Target, a SPOR domain-containing protein from the Terrabacteria group: MIETVDDTTWFVKRSADASPEAIIDRFGGGFRLRRFSLAESRRTQHGVFVSADAAETAWWRLRQKAR

Starting antibody Fv, heavy and light variable domains: VH: EVQLVESGGGLVQPGGSLRLSCAASGFTLSKFFMNWVRQAPGKGLEWVGEIVSVTSKVTTHYAESVKGRFTISRDDSKNSLYLQMNSLKTEDTAVYYCARFLVVVDLITGTYQNEAPWGQGTTVTVSS VL: DIVMTQTPLSLSVTPGQPASISCKSSQSLVKNNDITPLNWVLQKPGQSPQRLIYEVSNRDSGVPDRFSGSGSGTDFTLKISRVEAEDVGVYYCMQMLGPYTFGQGTKLEIK

The two are predicted to dock like this:
Amino acid sequence: MIETVDDTTWFVKRSADASPEAIIDRFGGGFRLRRFSLAESRRTQHGVFVSADAAETAWWRLRQKAR
Amino acid sequence: EVQLVESGGGLVQPGGSLRLSCAASGFTLSKFFMNWVRQAPGKGLEWVGEIVSVTSKVTTHYAESVKGRFTISRDDSKNSLYLQMNSLKTEDTAVYYCARFLVVVDLITGTYQNEAPWGQGTTVTVSS
Amino acid sequence: DIVMTQTPLSLSVTPGQPASISCKSSQSLVKNNDITPLNWVLQKPGQSPQRLIYEVSNRDSGVPDRFSGSGSGTDFTLKISRVEAEDVGVYYCMQMLGPYTFGQGTKLEIK
């Protein structure tokens, strides 16, 4: 699920009560997907996508394959 | 074939209004950031504004020079983008382009998707 | 807003010779080797703009390999290794980090 943080930023979470796994923000004319970390410098990038939904979908595909 | 076609330009007096249209074909317009860019005669390119859907919420942003006077909207059933221009000034005289600024970089698969169509432009002249 | 400054504003080049266009941003477009949203756009005479290069150095489909982009941070460069007659037009750098802005344009002419 996607949780709105502000007008330009969203969390990717398994559920409303879960910790965020990824963060999505407006960037470069699209939606940048990064792994979430409290430390900004540790947020690894996974790309820029056409929509927040596309970025979330890419995140869950990555997590499924890493299993 | 991805294509954008603008229409609705013309001559209008200062203080007047005009509505520009942009018809998209070959892609679903509502899935992308869509933009208006203008070019005054003999001048460079100036971004006017954008429209995007975020989690089903439609959001617009504008350049400071047009804020409060211009409104971007779209009609998803017609796959069309609009620019409503009110309180027009002579400084708004330009060719107006609609464009898709696509930046898709998929670092997971190592691929990119990269069509960035611009329309042919429609001319707006604001003159008394 | 991020100001994009191009130099030179005009070039006159003999066919077959190289050309180089500089673009500076008023603030860094990238942090820590992130994706850099810097594009190059060409407007040929009487035509709509078309993107040439996205994300600093990636050529769009159909763009000849004599075009190359480079740079980081605030300093970016477009190079044409051997200018041809069809390369005439106005070249713009464009940033997509904040509210989108273009450089002033560099007009390329054949001498």

The site centered on the target's strand residues Arg26, Phe27, Phe31, Arg32 and His46 to Phe49, with Gly28 and Gly29 in a loop among them. The starting antibody met the two arginines with acidic side chains, covered the aromatic rings with nonpolar ones, and hydrogen-bonded its CDR-H3 backbone to the target's backbone at His46 and Val48.

All structures and outcomes here were computed with a structure prediction model, and real binding may differ. Residues are numbered sequentially along each chain, not by an antibody scheme. Each step was made on, and compared with, the best design so far, called the working design.

## Step 1: Heavy-chain 50

The heavy-chain Glu50→Lys variant was predicted to bind far less strongly. Glu50, in CDR-H2, had formed a salt bridge with target Arg26, and with lysine there the antibody could not be placed reliably on the target. The likely cause was that two positive charges faced each other where opposite ones had paired. The glutamate stayed.

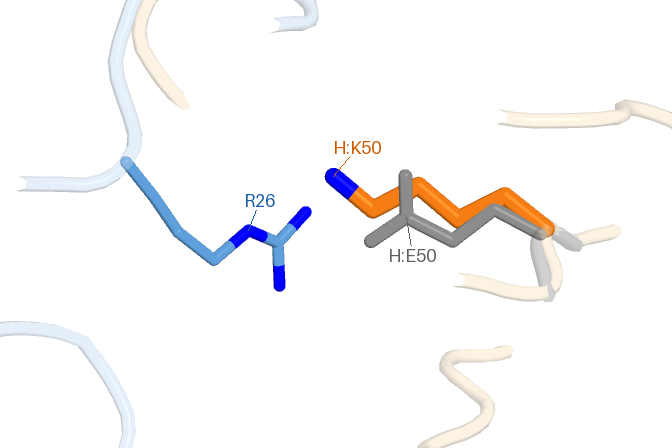
Heavy-chain Glu50→Lys laid onto the earlier design's pose, with the old side chain in gray, the new one in orange and target Arg26 in blue. Each close-up shows one of several predicted models, with close polar atoms joined by dashes; the description keeps to bonds found in a majority of the models.

## Step 2: Heavy-chain 105 and light-chain 34

For the heavy-chain Val105→Tyr/light-chain Asp34→Gly variant, the modelled interface bound worse. Val105 in CDR-H3 had shared a backbone hydrogen bond with target Val48, and Asp34 in CDR-L1 had formed a salt bridge with target Arg32. The variant gave no dependable binding geometry. Glycine cannot pair with a charge, and tyrosine needs more room than valine, so either swap could have been responsible. Neither was kept.

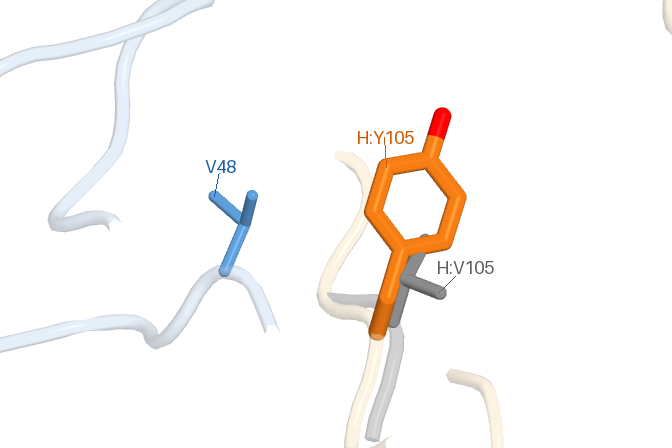
Heavy-chain Val105→Tyr beside target Val48.

## Step 3: Heavy-chain 54

Heavy-chain Val54→Trp, set against the working design, was computed to be about equivalent. Both side chains at this CDR-H2 position lay against target Trp10 and Phe31, so the larger ring found no new partner. Light-chain Asn33 and Ile35 picked up backbone hydrogen bonds to target Gln45 without an overall gain, and valine remained.

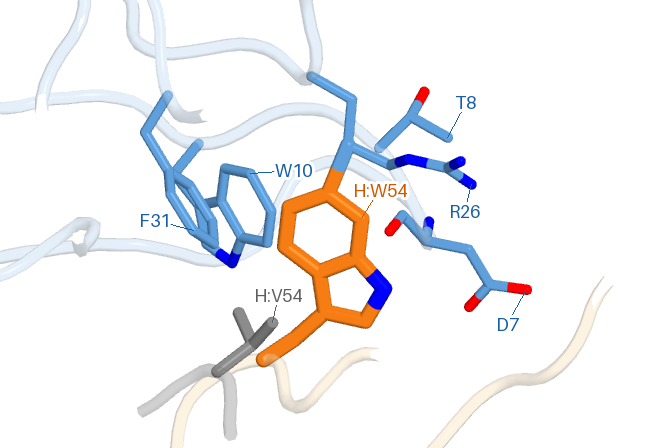
Heavy-chain Val54→Trp with target Asp7, Thr8, Trp10, Arg26 and Phe31.

## Step 4: Heavy-chain 55 and 114

The expected effect of heavy-chain Thr55→Arg/Asn114→Ser on affinity was beneficial. Thr55 in CDR-H2 had only grazed target Ile2. Arginine rested against that residue and formed a salt bridge with target Asp53, as its long nonpolar stem and charged tip allow. Light-chain Ile35 also gained contact with target Val48.

Position 114 in CDR-H3 had no lasting contact before or after. That made arginine the likelier contributor, although it was not tested alone. Both swaps entered the working design.

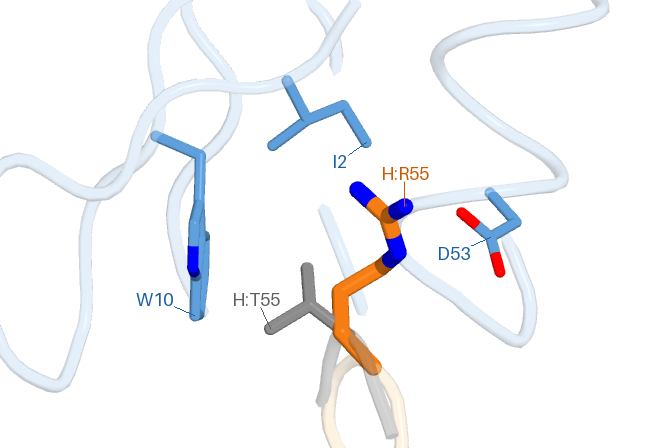
Heavy-chain Thr55→Arg with target Ile2, Trp10 and Asp53.

## Step 5: Heavy-chain 32

The heavy-chain Phe32→Trp variant was predicted to bind about as strongly as the working design. Either ring at this CDR-H1 position leaned on target Val50. Phenylalanine apparently covered that small side chain well enough, and it was retained.

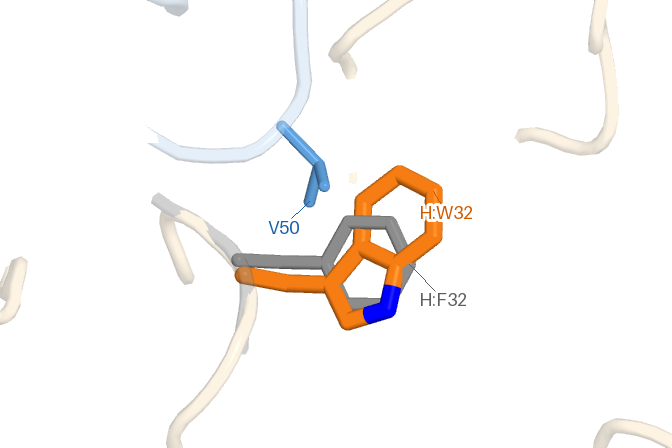
Heavy-chain Phe32→Trp next to target Val50.

## Step 6: Heavy-chain 53 and 102, light-chain 97

With heavy-chain Ser53→Lys/heavy-chain Leu102→Ile/light-chain Leu97→Trp, the interface was computed to bind better. In CDR-H2, Ser53 had brushed target Phe31, whereas lysine made no consistent contact. Ile102 in CDR-H3 touched target Val50, and Trp97 in CDR-L3 touched target Phe27, just as the two leucines had. Elsewhere, heavy-chain Thr59 came to rest on target Asp7.

These small differences did not clearly explain the gain or single out one swap. All three were carried forward.

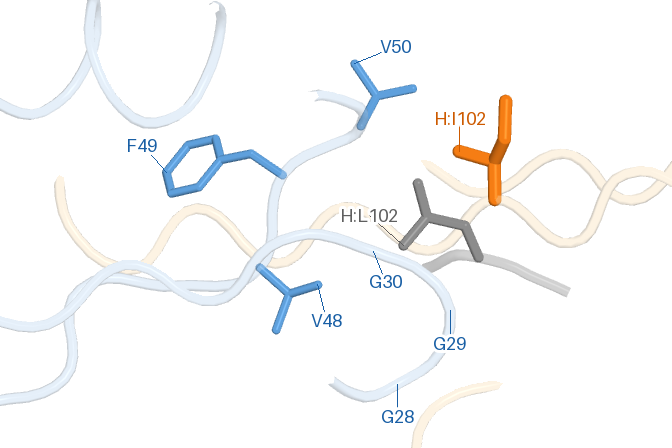
Heavy-chain Leu102→Ile with target Gly28 to Gly30 and Val48 to Val50.

## Step 7: Heavy-chain 52

Heavy-chain Val52→Phe came out stronger than the working design in predicted binding. Valine at this CDR-H2 position had reached only target Phe31, while phenylalanine reached Trp10 as well. The ring plausibly filled space beside the two aromatic residues that valine had left open.

Other contacts shifted too. Heavy-chain Ile102 moved from target Val50 to Gly29, light-chain Asn32 met target Ser41, and light-chain Tyr100 hydrogen-bonded to the backbone of target Gly29. Phe52 joined the working design.

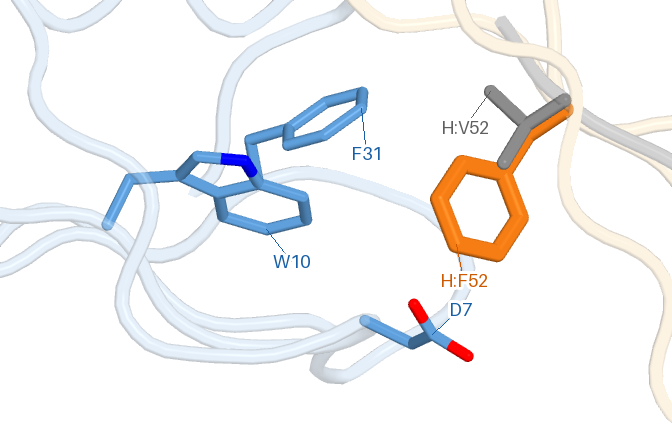
Heavy-chain Val52→Phe with target Asp7, Trp10 and Phe31.

## Step 8: Heavy-chain 55 and 105

The modelled effect of heavy-chain Arg55→Thr/Val105→Tyr on affinity was detrimental. Arg55 had by then paired with both Asp53 and Glu56 on the target, and threonine kept only the contact with Ile2. Tyr105 preserved the backbone bond to target Val48, lay against Gly47 and Val48, and hydrogen-bonded to Gln45. The light chain, however, lost contacts with target Gly28, Ser41 and Gly47.

The missing salt bridges offered a plausible explanation, but Tyr105 had also been part of the setback in step 2 and may have shared the blame. Both swaps were discarded.

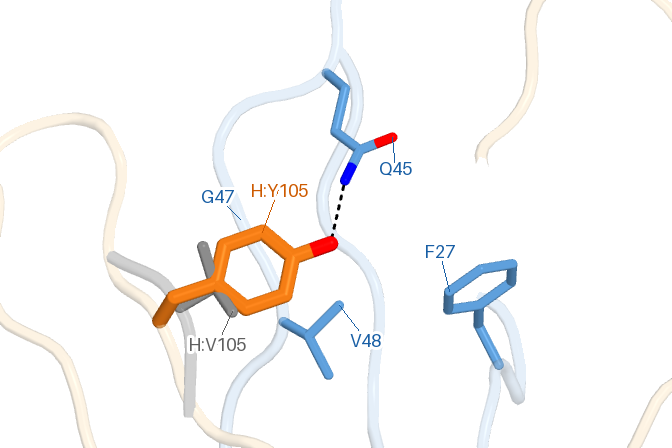
Heavy-chain Val105→Tyr with target Phe27, Gln45, Gly47 and Val48.

## Step 9: Light-chain 34, 98 and 100

The light-chain Asp34→Tyr/Gly98→Trp/Tyr100→Glu variant was expected to bind less strongly. Tyr34 gave up the salt bridge to target Arg32 and only skimmed Gln45. In CDR-L3, Trp98 pressed on target Arg26 where glycine had made a backbone hydrogen bond. Glu100 formed a salt bridge with that arginine, replacing tyrosine's packing against it and its bond to target Gly29.

Target Arg26 already had an acidic partner in heavy-chain Glu50, which lost its packing there. A second acid may have added too little to offset the losses, though the swaps were not separated. None was adopted.

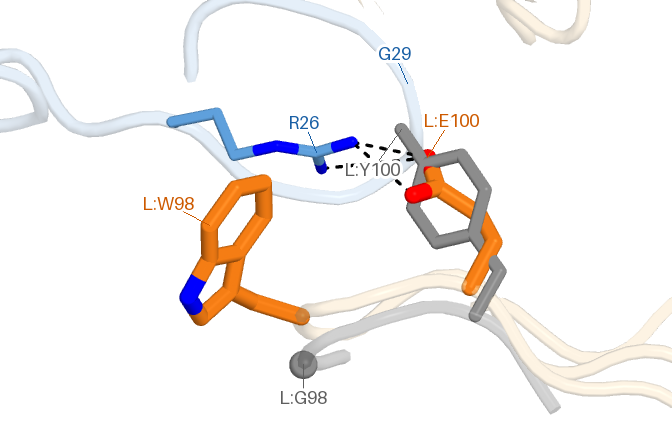
Light-chain Gly98→Trp/Tyr100→Glu with target Arg26 and Gly29.

## Step 10: Light-chain 35

For light-chain Ile35→Leu, the interface was predicted to bind worse. Isoleucine in CDR-L1 had fitted against target Phe27, Gln45 and Gly47, with a backbone hydrogen bond to Gln45. Leucine lost that bond and the Gly47 contact, and heavy-chain Ile102 slid from target Gly29 back to Val50. Since the two side chains are the same size, the position of the branch probably mattered. Isoleucine stayed.

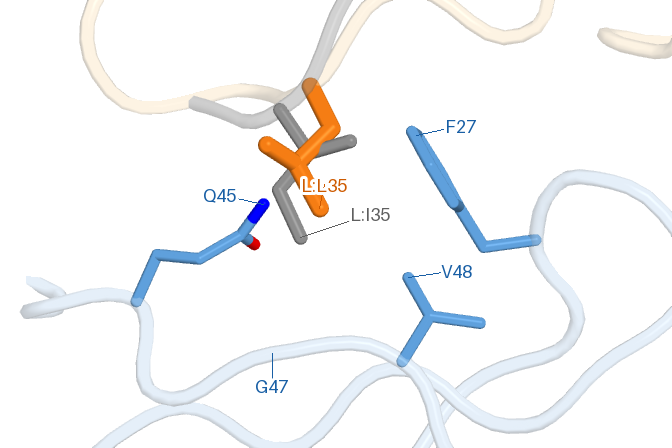
Light-chain Ile35→Leu with target Phe27, Gln45, Gly47 and Val48.

## Step 11: Light-chain 37

Light-chain Pro37→Trp was far weaker than the working design in computed binding. Proline in CDR-L1 had rested on target Phe27. Tryptophan touched Gly28 and Val48 as well, while heavy-chain Thr59 parted from target Asp7. The contacts alone did not explain so large a drop. Proline may have held the loop in shape, or the bulky indole may have crowded the interface. The swap was rejected.

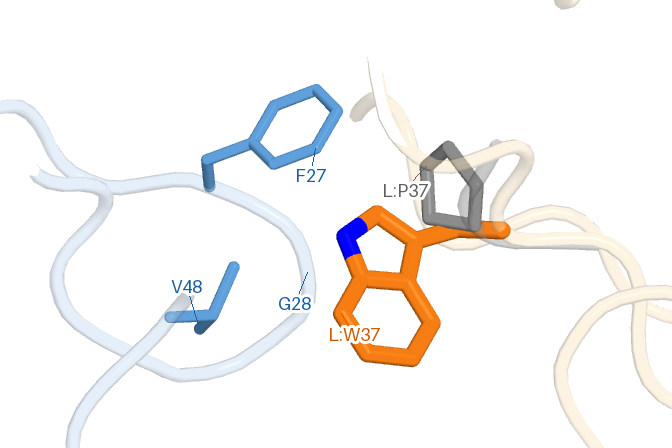
Light-chain Pro37→Trp with target Phe27, Gly28 and Val48.

## Step 12: Heavy-chain 104 to 106

The predicted effect of heavy-chain Val104→Phe/Val105→Ala/Asp106→Phe on affinity was detrimental. Phe104 stayed at the margin of the interface, and the backbone bond to target Val48 passed from position 105 to Phe106, which still lay on target Phe49. Heavy-chain Leu107 lost its packing on target Gln45 and His46, along with its backbone bond to His46.

CDR-H3 seemed to have slipped along the target strand, and its new contacts with target Gly28 and Ala54 evidently did not compensate. The working design was unchanged.

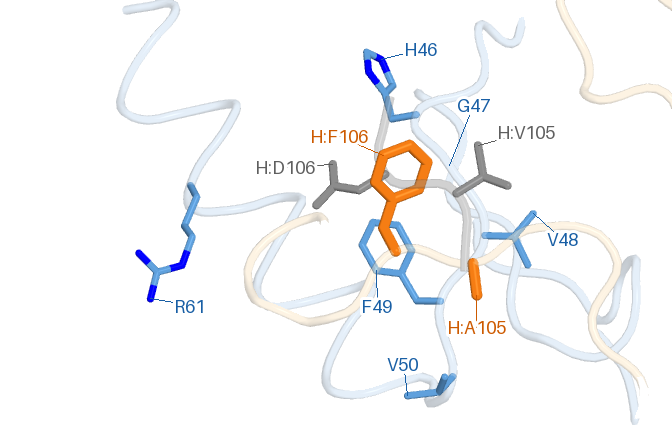
Heavy-chain Val105→Ala/Asp106→Phe with target His46 to Val50 and Arg61.

## Step 13: Heavy-chain 31 and 105

The heavy-chain Lys31→Val/Val105→Met variant was expected to bind about as strongly as the working design. Val31 in CDR-H1 settled on target Val50, which lysine had scarcely reached, and Met105 kept the backbone bond to target Val48. Light-chain Asp34 gained a salt bridge with target Arg34, but contacts with target Asp7, Gly28 and Gly47 were lost elsewhere. Gains and losses may have cancelled, and neither swap was kept.

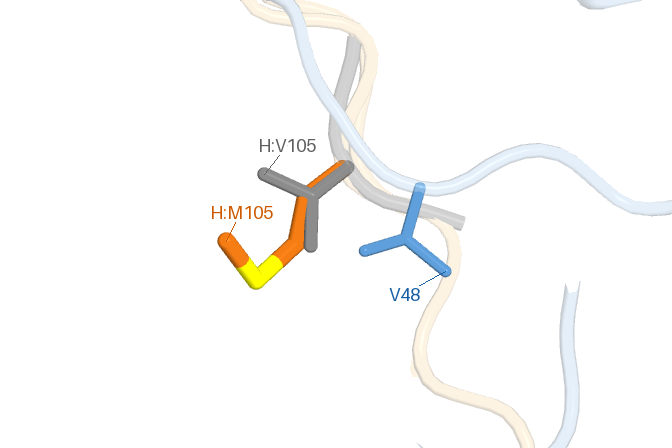
Heavy-chain Val105→Met beside target Val48.

## Step 14: Heavy-chain 32 and 106, light-chain 35

With heavy-chain Phe32→Tyr/heavy-chain Asp106→Tyr/light-chain Ile35→Gln, the modelled interface bound worse. Tyr32 still touched target Val50. Gln35 hydrogen-bonded to target Gln45 but, like leucine before it, missed Gly47. Tyr106 spread over target Gly47 to Phe49 and bonded to the Val48 backbone, while heavy-chain Leu107 again lost its backbone bond to target His46.

The resemblance to step 12 suggested that a ring at heavy-chain 106 disturbed the strand pairing, although neither step tested that alone. All three swaps were dropped.

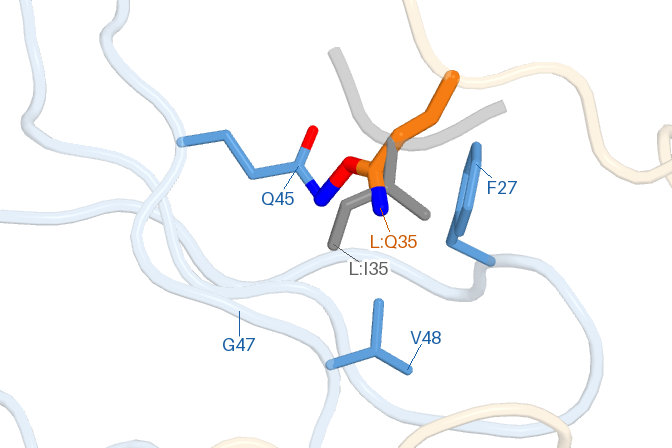
Light-chain Ile35→Gln with target Phe27, Gln45, Gly47 and Val48.

## Step 15: Light-chain 97

Light-chain Trp97→Leu, compared with the working design, was predicted to be about equivalent. The restored leucine lay against target Phe27 as tryptophan had. This reversal isolated one swap from step 6 and suggested that the earlier gain owed more to the heavy-chain swaps. Tryptophan remained in place.

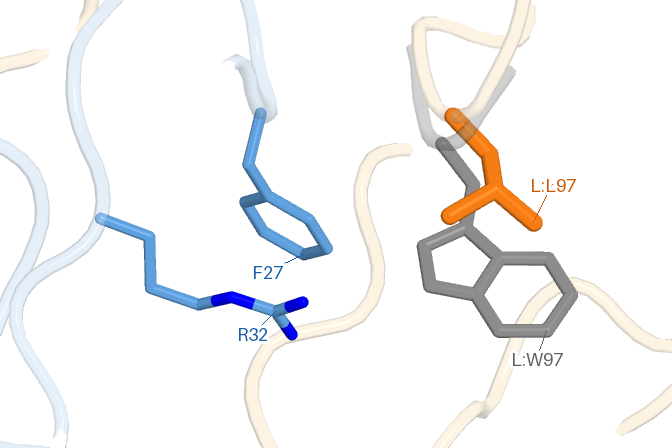
Light-chain Trp97→Leu with target Phe27 and Arg32.

## Step 16: Light-chain 98

For light-chain Gly98→Lys, essentially no effect on affinity was expected. Lysine made no lasting contact, and glycine's backbone hydrogen bond to target Arg26 disappeared. Neighboring light-chain Trp97 made such a bond instead, which may have covered the loss. Light-chain Tyr100 traded its hydrogen bond to target Gly29 for packing. Glycine was retained.

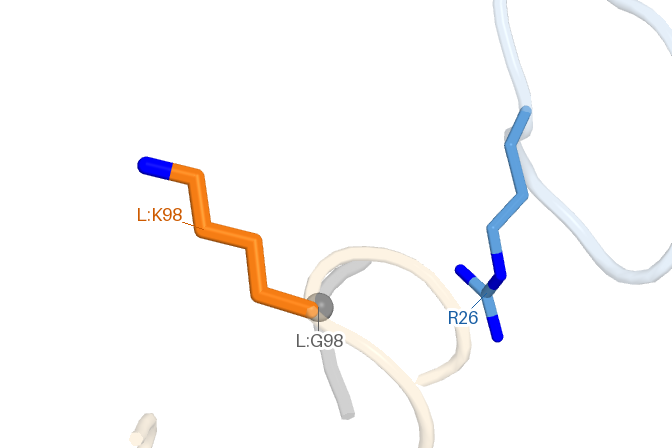
Light-chain Gly98→Lys near target Arg26.

## The resulting design

Best design overall: VH: EVQLVESGGGLVQPGGSLRLSCAASGFTLSKFFMNWVRQAPGKGLEWVGEIFKVRSKVTTHYAESVKGRFTISRDDSKNSLYLQMNSLKTEDTAVYYCARFIVVVDLITGTYQSEAPWGQGTTVTVSS VL: DIVMTQTPLSLSVTPGQPASISCKSSQSLVKNNDITPLNWVLQKPGQSPQRLIYEVSNRDSGVPDRFSGSGSGTDFTLKISRVEAEDVGVYYCMQMWGPYTFGQGTKLEIK

It carried heavy-chain Val52→Phe/Ser53→Lys/Thr55→Arg/Leu102→Ile/Asn114→Ser and light-chain Leu97→Trp. It was predicted to bind far better than the starting antibody, with moderate confidence in the modelled interface.

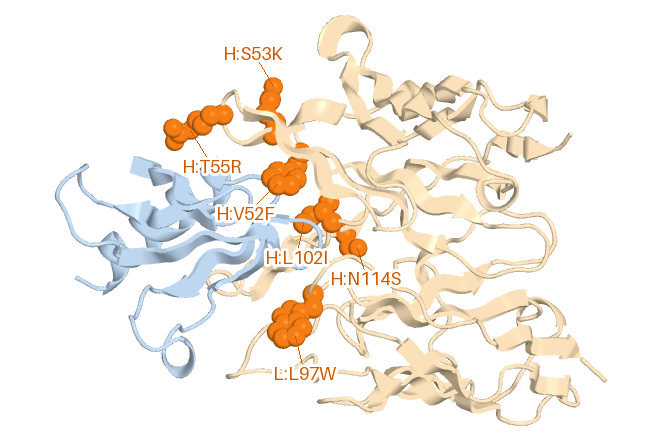
The whole final complex, with the target in pale blue, the antibody in pale orange and the side chains that differ from the start as orange spheres.

## What the predictions favored

The predictions favored complementary charges: an acid at heavy-chain 50 for target Arg26 and, on the evidence of combined swaps, an acid at light-chain 34 for target Arg32 and arginine at heavy-chain 55 for target Asp53 and Glu56. They also favored phenylalanine at heavy-chain 52 against target Trp10 and Phe31, and light-chain Ile35 and Pro37 around target Phe27. The best design kept heavy-chain Phe33 over target Arg26 and Gly29 to Phe31, and paired the backbones of heavy-chain Val105 and Leu107 with target Val48 and His46.

Tryptophan offered no clear advantage at heavy-chain 32 or 54, or at light-chain 97. The swaps most clearly to avoid were lysine at heavy-chain 50 and tryptophan at light-chain 37, followed by leucine at light-chain 35. Every variant with a ring at heavy-chain 104 to 106 also fared worse, though each held other swaps too. Extra contacts were generally a poor trade when they came at the cost of the existing salt bridges or the CDR-H3 strand pairing.